# Substitutions in a minibinder for a trafficking protein particle complex subunit

The target was a trafficking protein particle complex subunit from Parabasalia.

Target sequence: MPVYNVMICNSSGGLIFSWSYNKDAPLLDSNEVIIIGSTLHSLHAISVAISPTPKSSGFTELECTTWKVSVLQTITGLKFMVFTDTGFVKSQELLKEIYGVYADYVLKNPFYHLDMPIANSCQKFVTEVASVVDKYGA

Starting binder sequence: GSSHSSSSSAFERILEEIIEAAFRKIFDEYGDYMNESMKEKIKELFKKLFDNPEVLEIAIKAAESFFKEYFN

Predicted structure:
């Protein structure tokens, strides 16, 4: 059950991380990936805004025809997203582990500023996320 | 679909699928509250939240198509 992509958007909908973990994932240029991230951010904001219940947290999963995207929003407003096959289970557990990697390798970096893109020199984050993805049978 | 360098059709399909799935999710959760007033509120939110006019056009078309199918 493959995991295709991992994306992280900041609270303003800006894309701070995008990586393909499977060769079968679609090849998209950087502008296309940015637009996909901002679109998901905006759709999530819409789902919150039209909710009749106060303090709705919005959707946590969107299921498409052959794939789905699962969302974990942190208390600081970051959105962690993973793209998988529709049959993938434990998406929220995977997202929580990815957040843990982010906390360990990005947030604990004294030179990292919140809302800026995760630097290319943070290949450790990429490889640690790959290890987590592999645990879930990607 | 895993074509190199010519993936603009994959991009558009991904956007359409995401937007359609979001509407299915919203209508499944809030269907009892959906009416013409809510349709107009959603269109206004699209204009406020989507800066890219191509994405906005896709989002509005998906919403209108979904409203027709859901209520007709």
């Amino acid at each position: 059950m493959p995991v295709y992509n991992v994306m992280i958007c900041n609270s303003s909908g800006g894309l701070i991380f995008s990586w393909s973990y499977n060769k079968d994932a679609p090849l998209l240029d950087s502008n296309e990936v940015i637009i996909i991230g901002s679109t998901l951010h905006s759709l999530h904001a819409i789902s919150v805004a039209i909710s009749p219940t106060p303090k709705s947290s919005g959707f946590t999963e969107l299921e498409c025809t052959t794939w789905k995207v699962s969302v974990l929003q942190t208390i600081t407003g970051l959105k962690f997203m993973v793209f998988t096959d529709t049959g993938f289970v434990k998406s929220q557990e995977l997202l929580k582990e990815i957040y843990g990697v982010y906390a360990d390798y990005v947030l604990k970096n004294p030179f990292y500023h919140l809302d800026m893109p995760i630097a290319n020199s943070c290949q450790k984050f990429v490889t640690e996320v790959a290890s987590v993805v592999d645990k879930y049978g990607a | 679909g895993s074509s190199h360098s010519s993936s603009s059709s994959a991009f558009e399909r991904i956007l359409e699928e995401i937007i359609e799935a979001a509407f299915r999710k919203i209508f499944d959760e809030y269907g009892d509250y959906m009416n013409e007033s809510m349709k107009e509120k959603i269109k206004e939110l699209f204009k406020k939240l989507f800066d890219n006019p191509e994405v906005l056009e896709i989002a509005i078309k998906a919403a209108e198509s979904f409203f027709k199918e859901y209520f007709n």

All structures and binding effects described here were computed, and none was measured.

## 1. Positions 14 and 49

Changing the binder's isoleucine 14 to valine and leucine 49 to asparagine left predicted affinity about the same. The shorter Val14 still touched target Ile36 and Trp67 but no longer reached Pro26 or Leu28. Binder Asn49 kept the contact with target Ile46 and the hydrogen bond to Ser42, which came from the binder's backbone and needed no particular side chain. The starting design remained the incumbent.

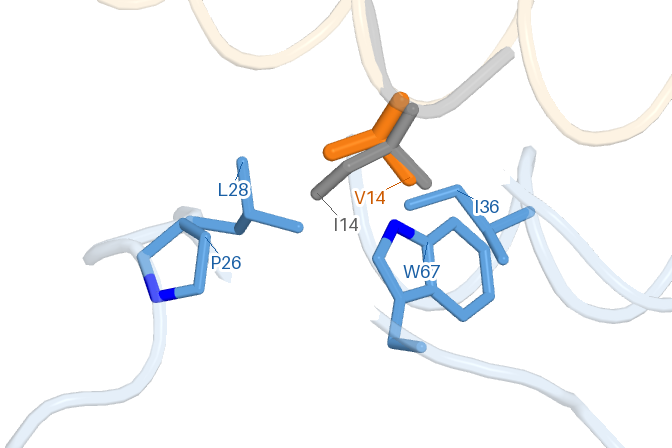
Isoleucine 14 to valine, with the old side chain gray, the new one orange, and target Pro26, Leu28, Ile36 and Trp67 blue. In every panel, a dashed line is a polar contact in that particular model; the description keeps to bonds found in a majority of the models.

## 2. Positions 7 and 38

Serine 7 to leucine, with methionine 38 to valine, made little difference to the calculation. Binder residue 7, in a loop, only grazed the target in either form. Val38 gave up methionine's contact with target Ile50, while binder Ser8 gained hydrogen bonds to target Glu32, possibly in compensation. Neither substitution was kept.

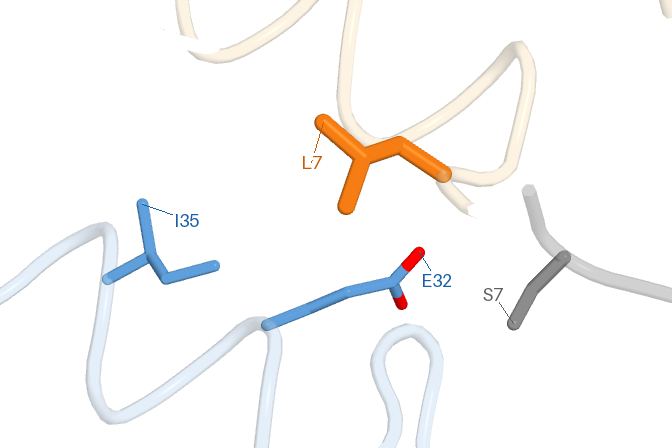
Serine 7 to leucine near target Glu32 and Ile35, with the old binder overlaid on the new pose.

## 3. Position 17

The modelled interaction held steady when glutamate 17 was changed to aspartate. The shorter acid still lay against target Cys64 but lost the hydrogen bonds to Trp67 and the Thr65 backbone. Those bonds apparently contributed little, as often happens where water can replace a polar partner. Glutamate stayed.

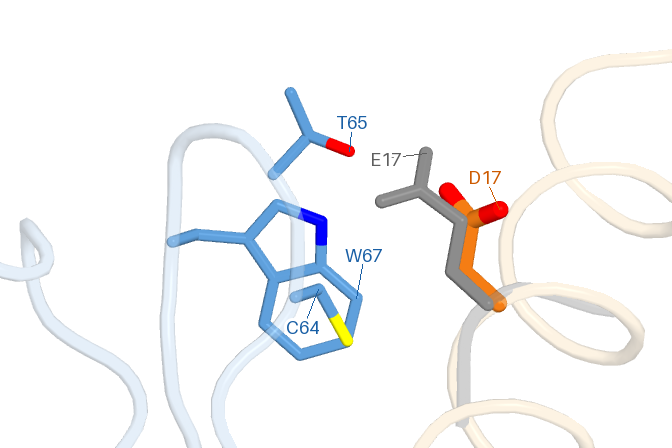
Glutamate 17 to aspartate beside target Cys64, Thr65 and Trp67.

## 4. Positions 11 and 26

Phenylalanine 11 to tyrosine and isoleucine 26 to asparagine were together neutral for predicted affinity. The binder's new ring covered target Glu32, Ile35 and Ile36 as before. Binder Asn26 stayed against target Ile50 and replaced packing on Ser47 with a hydrogen bond, which may have offset the cost of placing an amide there. The incumbent stood.

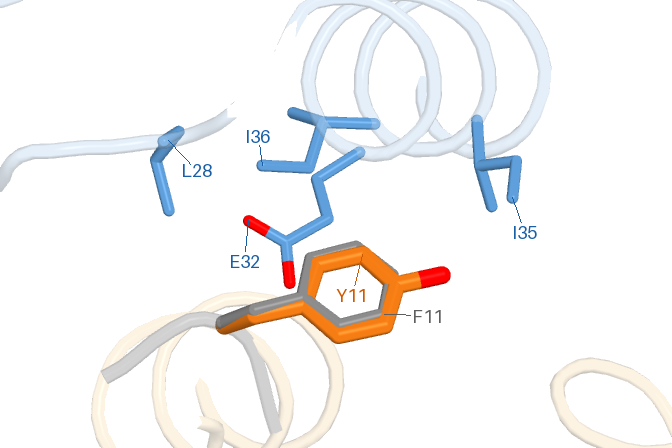
Phenylalanine 11 to tyrosine among target Leu28, Glu32, Ile35 and Ile36.

## 5. Positions 22 and 55

The calculation was indifferent to alanine 22 to leucine combined with valine 55 to threonine. Binder Leu22 added target Phe59 to alanine's partners, Leu43 and Leu62, and binder Thr55 settled against target Ile35. Contacts disappeared elsewhere, including that of binder Phe50 with target Ile46, so the extra bulk may simply have redistributed the packing. The pair was dropped.

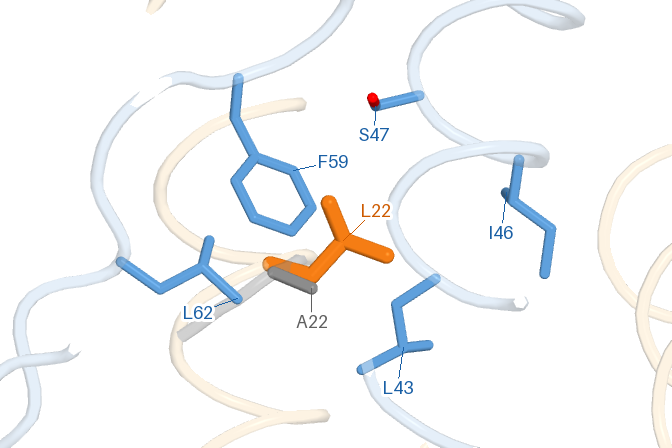
Alanine 22 to leucine with target Leu43, Ile46, Ser47, Phe59 and Leu62.

## 6. Position 45

Leucine 45 to proline was not expected to alter affinity appreciably. Pro45, in the binder's second helix, kept target Ile46 and exchanged Ala49 for Ala45. Nearby, binder Leu49 lost its backbone hydrogen bond to target Ser42. Proline usually disrupts helices, and the contacts did not explain why it was tolerated. Leucine was retained.

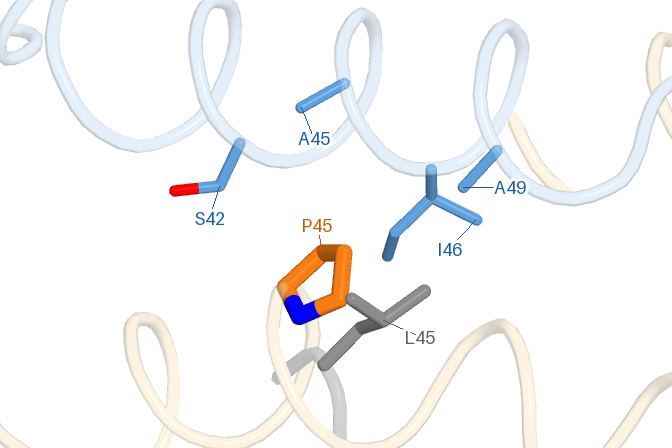
Leucine 45 to proline near target Ser42, Ala45, Ile46 and Ala49, with the old binder overlaid on the new pose.

## 7. Position 37

With serine 37 changed to glutamate, the modelled interaction was essentially unchanged. Neither side chain at this site in the binder's second helix made lasting contact with the target, so the added charge had no evident partner. The incumbent was unchanged.

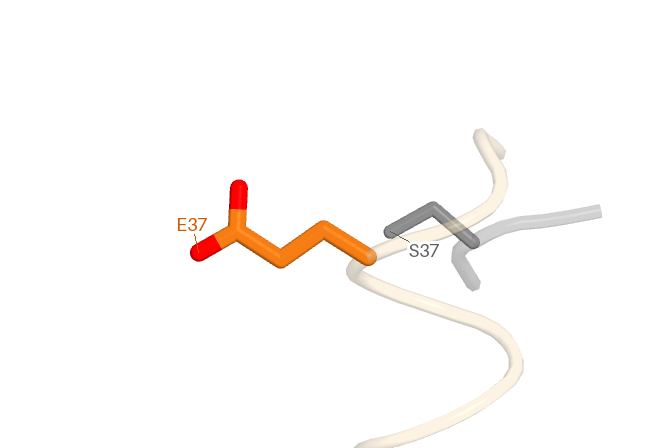
Serine 37 to glutamate, with no target residue close enough to draw.

## 8. Positions 25 and 52

Lysine 25 to histidine, together with asparagine 52 to tyrosine, was expected to enhance affinity. Binder His25 kept target Phe59 but lost Leu62 in this model. In the loop after the binder's second helix, Tyr52 rested on target Ile35, which asparagine had only brushed, and binder Val55 gained contact with target Thr39. Both rings plausibly suited their nonpolar neighbors, though their contributions could not be separated. This design became the incumbent.

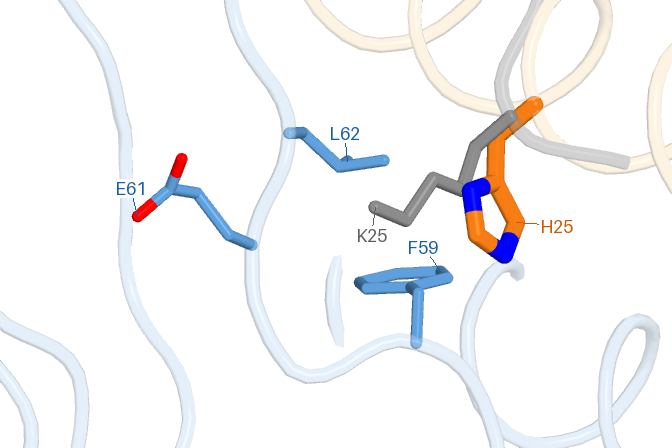
Lysine 25 to histidine beside target Phe59, Glu61 and Leu62.

## 9. Position 26

The modelled interaction got stronger with isoleucine 26 to leucine. Both binder residues lay against target Ser47 and Ile50. Elsewhere, binder Ala21 gained target Leu62 while binder Ile19 lost target Thr39, so the contacts offered no clear explanation. Moving the side chain's branch farther from the backbone may have eased the fit. Leu26 was carried forward.

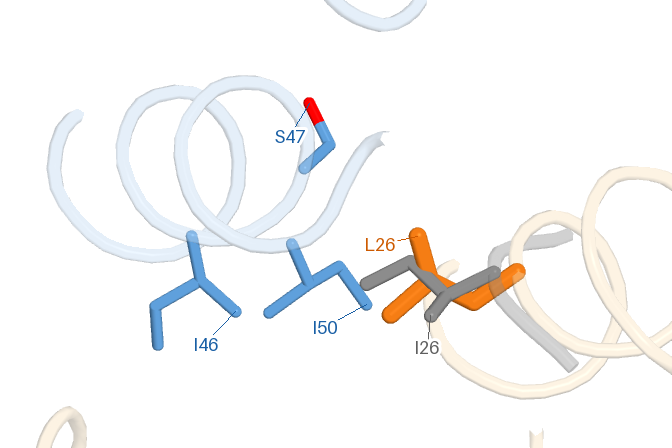
Isoleucine 26 to leucine against target Ile46, Ser47 and Ile50.

## 10. Position 11

Phenylalanine 11 to leucine left predicted affinity level with the incumbent's. Binder Leu11 met the same target residues, Glu32, Ile35 and Ile36. Taken with the earlier tyrosine, this suggested that the patch accepted various bulky side chains and did not require a ring. Phenylalanine remained.

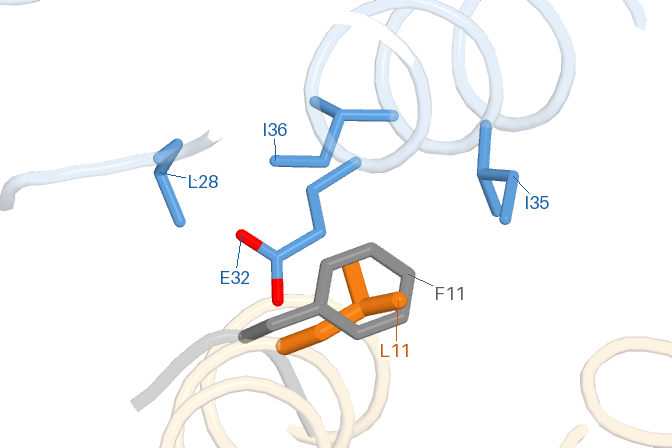
Phenylalanine 11 to leucine among target Leu28, Glu32, Ile35 and Ile36.

## 11. Position 30

Tyrosine 30 to valine was disfavored by the calculation. Binder Tyr30 had stretched across target Ile50, Ser51 and Pro52 and hydrogen-bonded to Ser51, whereas valine reached only Ile50. Binder Glu29 took over bonding to target Ser51, yet this did not restore the result, suggesting that the ring's broad coverage mattered. Tyrosine was kept.

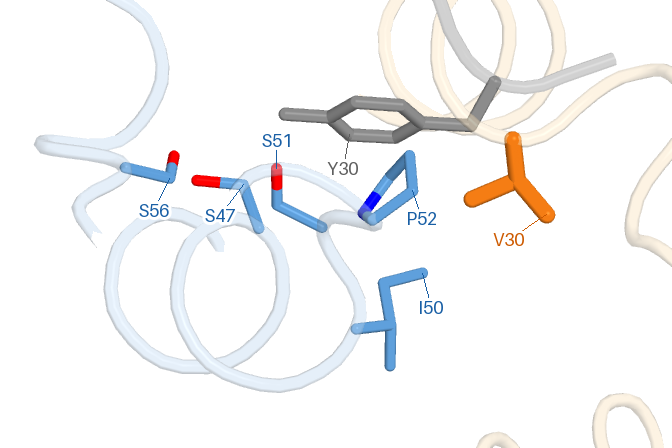
Tyrosine 30 to valine near target Ser47, Ile50, Ser51, Pro52 and Ser56.

## 12. Positions 37 and 46

The calculation favored serine 37 to glutamate paired with phenylalanine 46 to isoleucine. Binder Glu37 again had no stable partner on the target, and its neutrality on the starting design pointed to position 46 as the likelier cause. The binder's new isoleucine only skimmed target Ile46, where phenylalanine had packed, while binder Ile19 regained target Thr39. The contacts did not readily explain the gain, though a smaller residue may have let the helices settle better. Both substitutions entered the incumbent.

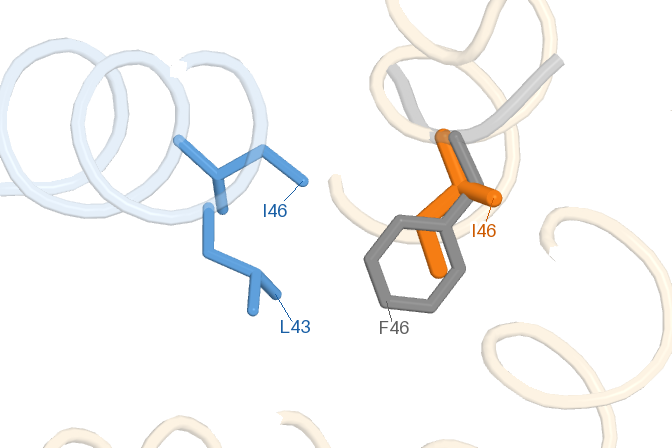
Phenylalanine 46 to isoleucine beside target Leu43 and Ile46.

## 13. Positions 41 and 51

No real change in predicted affinity followed lysine 41 to arginine plus aspartate 51 to lysine. Binder Arg41 preserved lysine's hydrogen bond to the backbone of target Ala49. In the binder's loop, Lys51 bonded to the backbone of target Ser12, whereas aspartate had only grazed target Ser38. The new bond brought no evident benefit, and neither substitution was adopted.

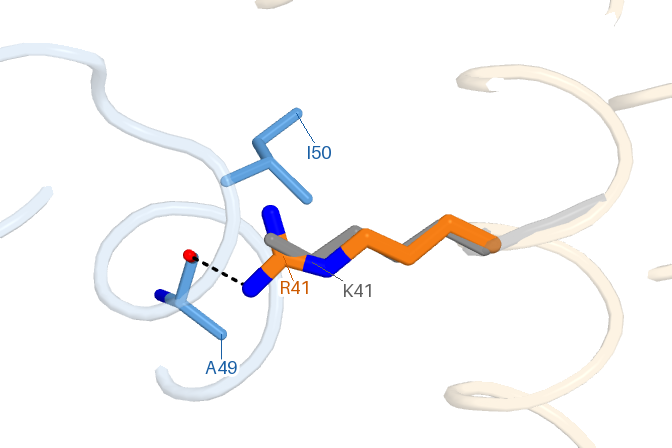
Lysine 41 to arginine near target Ala49 and Ile50.

## 14. Positions 45 and 46

The modelled interaction became much weaker with leucine 45 to phenylalanine and isoleucine 46 to histidine. Neither new binder residue held contact with the target, and the pose shifted. Binder Met38 and Ile42 left target Ile50, and binder Tyr30 lost its hydrogen bond to target Ser51. Since proline at 45 and phenylalanine at 46 had each been accommodated, the cause may have been added bulk at 45, polarity at 46, or both. The incumbent stayed.

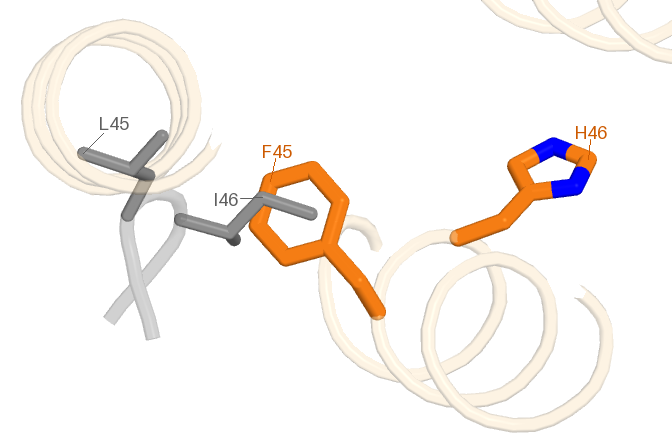
Leucine 45 to phenylalanine and isoleucine 46 to histidine, with the old binder overlaid on the new pose and no target residue close enough to draw.

## 15. Positions 7 and 25

Serine 7 to glycine, alongside histidine 25 to serine, was expected to reduce affinity. Binder residue 7 remained at the fringe of the interface. In the incumbent, His25 lay against target Phe59 and Leu62, but serine retained only a faint touch on Leu62. Uncovering this hydrophobic patch was the likelier cause, although a more flexible loop could not be excluded. Both substitutions were discarded.

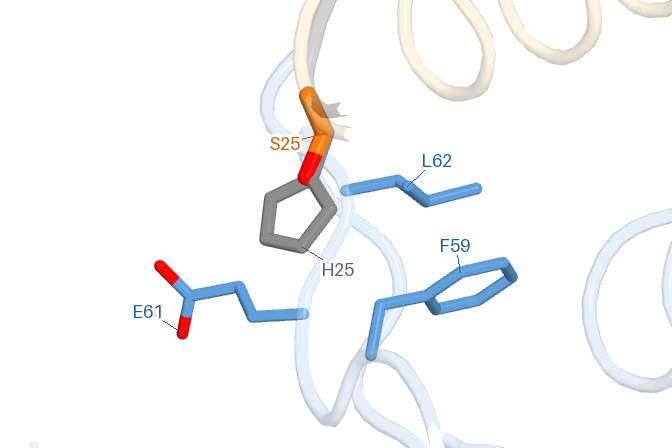
Histidine 25 to serine beside target Phe59, Glu61 and Leu62.

## 16. Position 41

On its own, lysine 41 to arginine was neither favored nor disfavored by the calculation. Either long, basic binder side chain could donate a hydrogen bond to the backbone of target Ala49, and they appeared interchangeable. Lysine stayed.

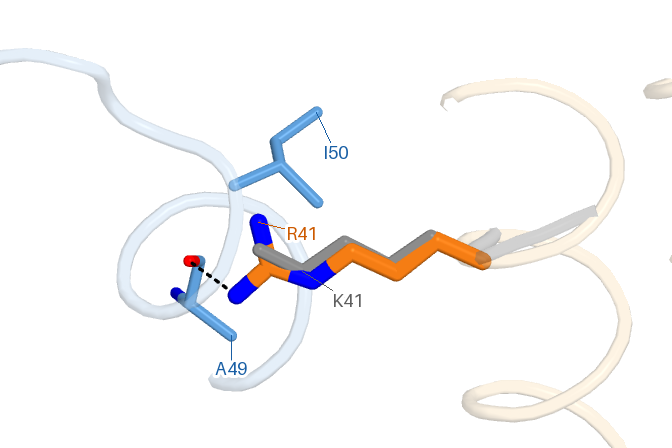
Lysine 41 to arginine alone, with target Ala49 and Ile50.

## 17. Position 38

Methionine 38 to glutamine weakened the modelled interaction. Binder Gln38 scarcely reached target Ile50, on which methionine had rested, and binder His25 lost target Leu62. Valine had also forfeited the Ile50 contact without a net penalty, albeit alongside another substitution in the starting design. The cost may therefore have come from placing a polar amide in nonpolar surroundings. Methionine was retained.

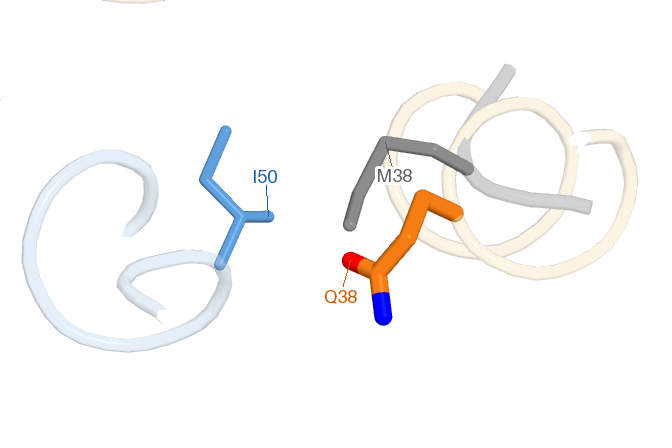
Methionine 38 to glutamine beside target Ile50.

## 18. Positions 6 and 8

Serine 6 to aspartate and serine 8 to glutamine left the modelled interaction much as it was. Neither new residue in the binder's N-terminal loop engaged the target consistently. Hydrogen bonds from binder residue 8 to target Glu32 and from binder Arg24 to the target Glu63 backbone both disappeared, suggesting that they were dispensable. The incumbent stood.

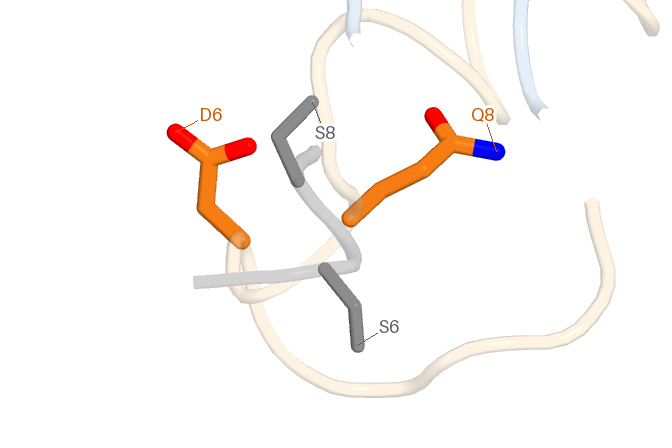
Serine 6 to aspartate and serine 8 to glutamine, with the old binder overlaid on the new pose and no target residue close enough to draw.

## The final design and the target's preferences

Design 12 was the best overall, carrying His25, Leu26, Glu37, Ile46 and Tyr52. The calculation favored it over the start by a large margin and modelled its interface with confidence.

Final binder sequence: GSSHSSSSSAFERILEEIIEAAFRHLFDEYGDYMNEEMKEKIKELIKKLFDYPEVLEIAIKAAESFFKEYFN

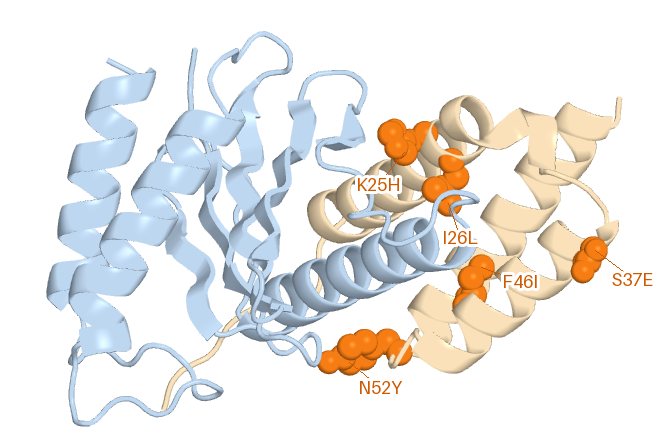
The final complex, with the target pale blue, the binder pale orange, and side chains that differ from the start as orange spheres.

The predictions favored broad, largely nonpolar coverage of the target's helical surface from Ile35 to Ile50 and its flanking residues. Binder Phe11, Ile14, Leu15, Ile18, Ile19 and Ala22 covered a stretch including target Ile35, Ile36, Thr39, Leu40, Leu43 and Trp67, with some latitude in size at positions 11, 14 and 22. Around target Ile50, the preferred binder residues were leucine at 26, tyrosine at 30 and a nonpolar side chain at 38. Histidine at binder position 25, against target Phe59, and tyrosine at 52, against target Ile35, were favored as a pair, and isoleucine appeared to suit binder position 46.

The calculation was largely indifferent to peripheral hydrogen bonds and to the charge changes tried at the interface's edge. It argued against shrinking binder Tyr30 and probably His25, putting glutamine at 38, or combining phenylalanine at 45 with histidine at 46.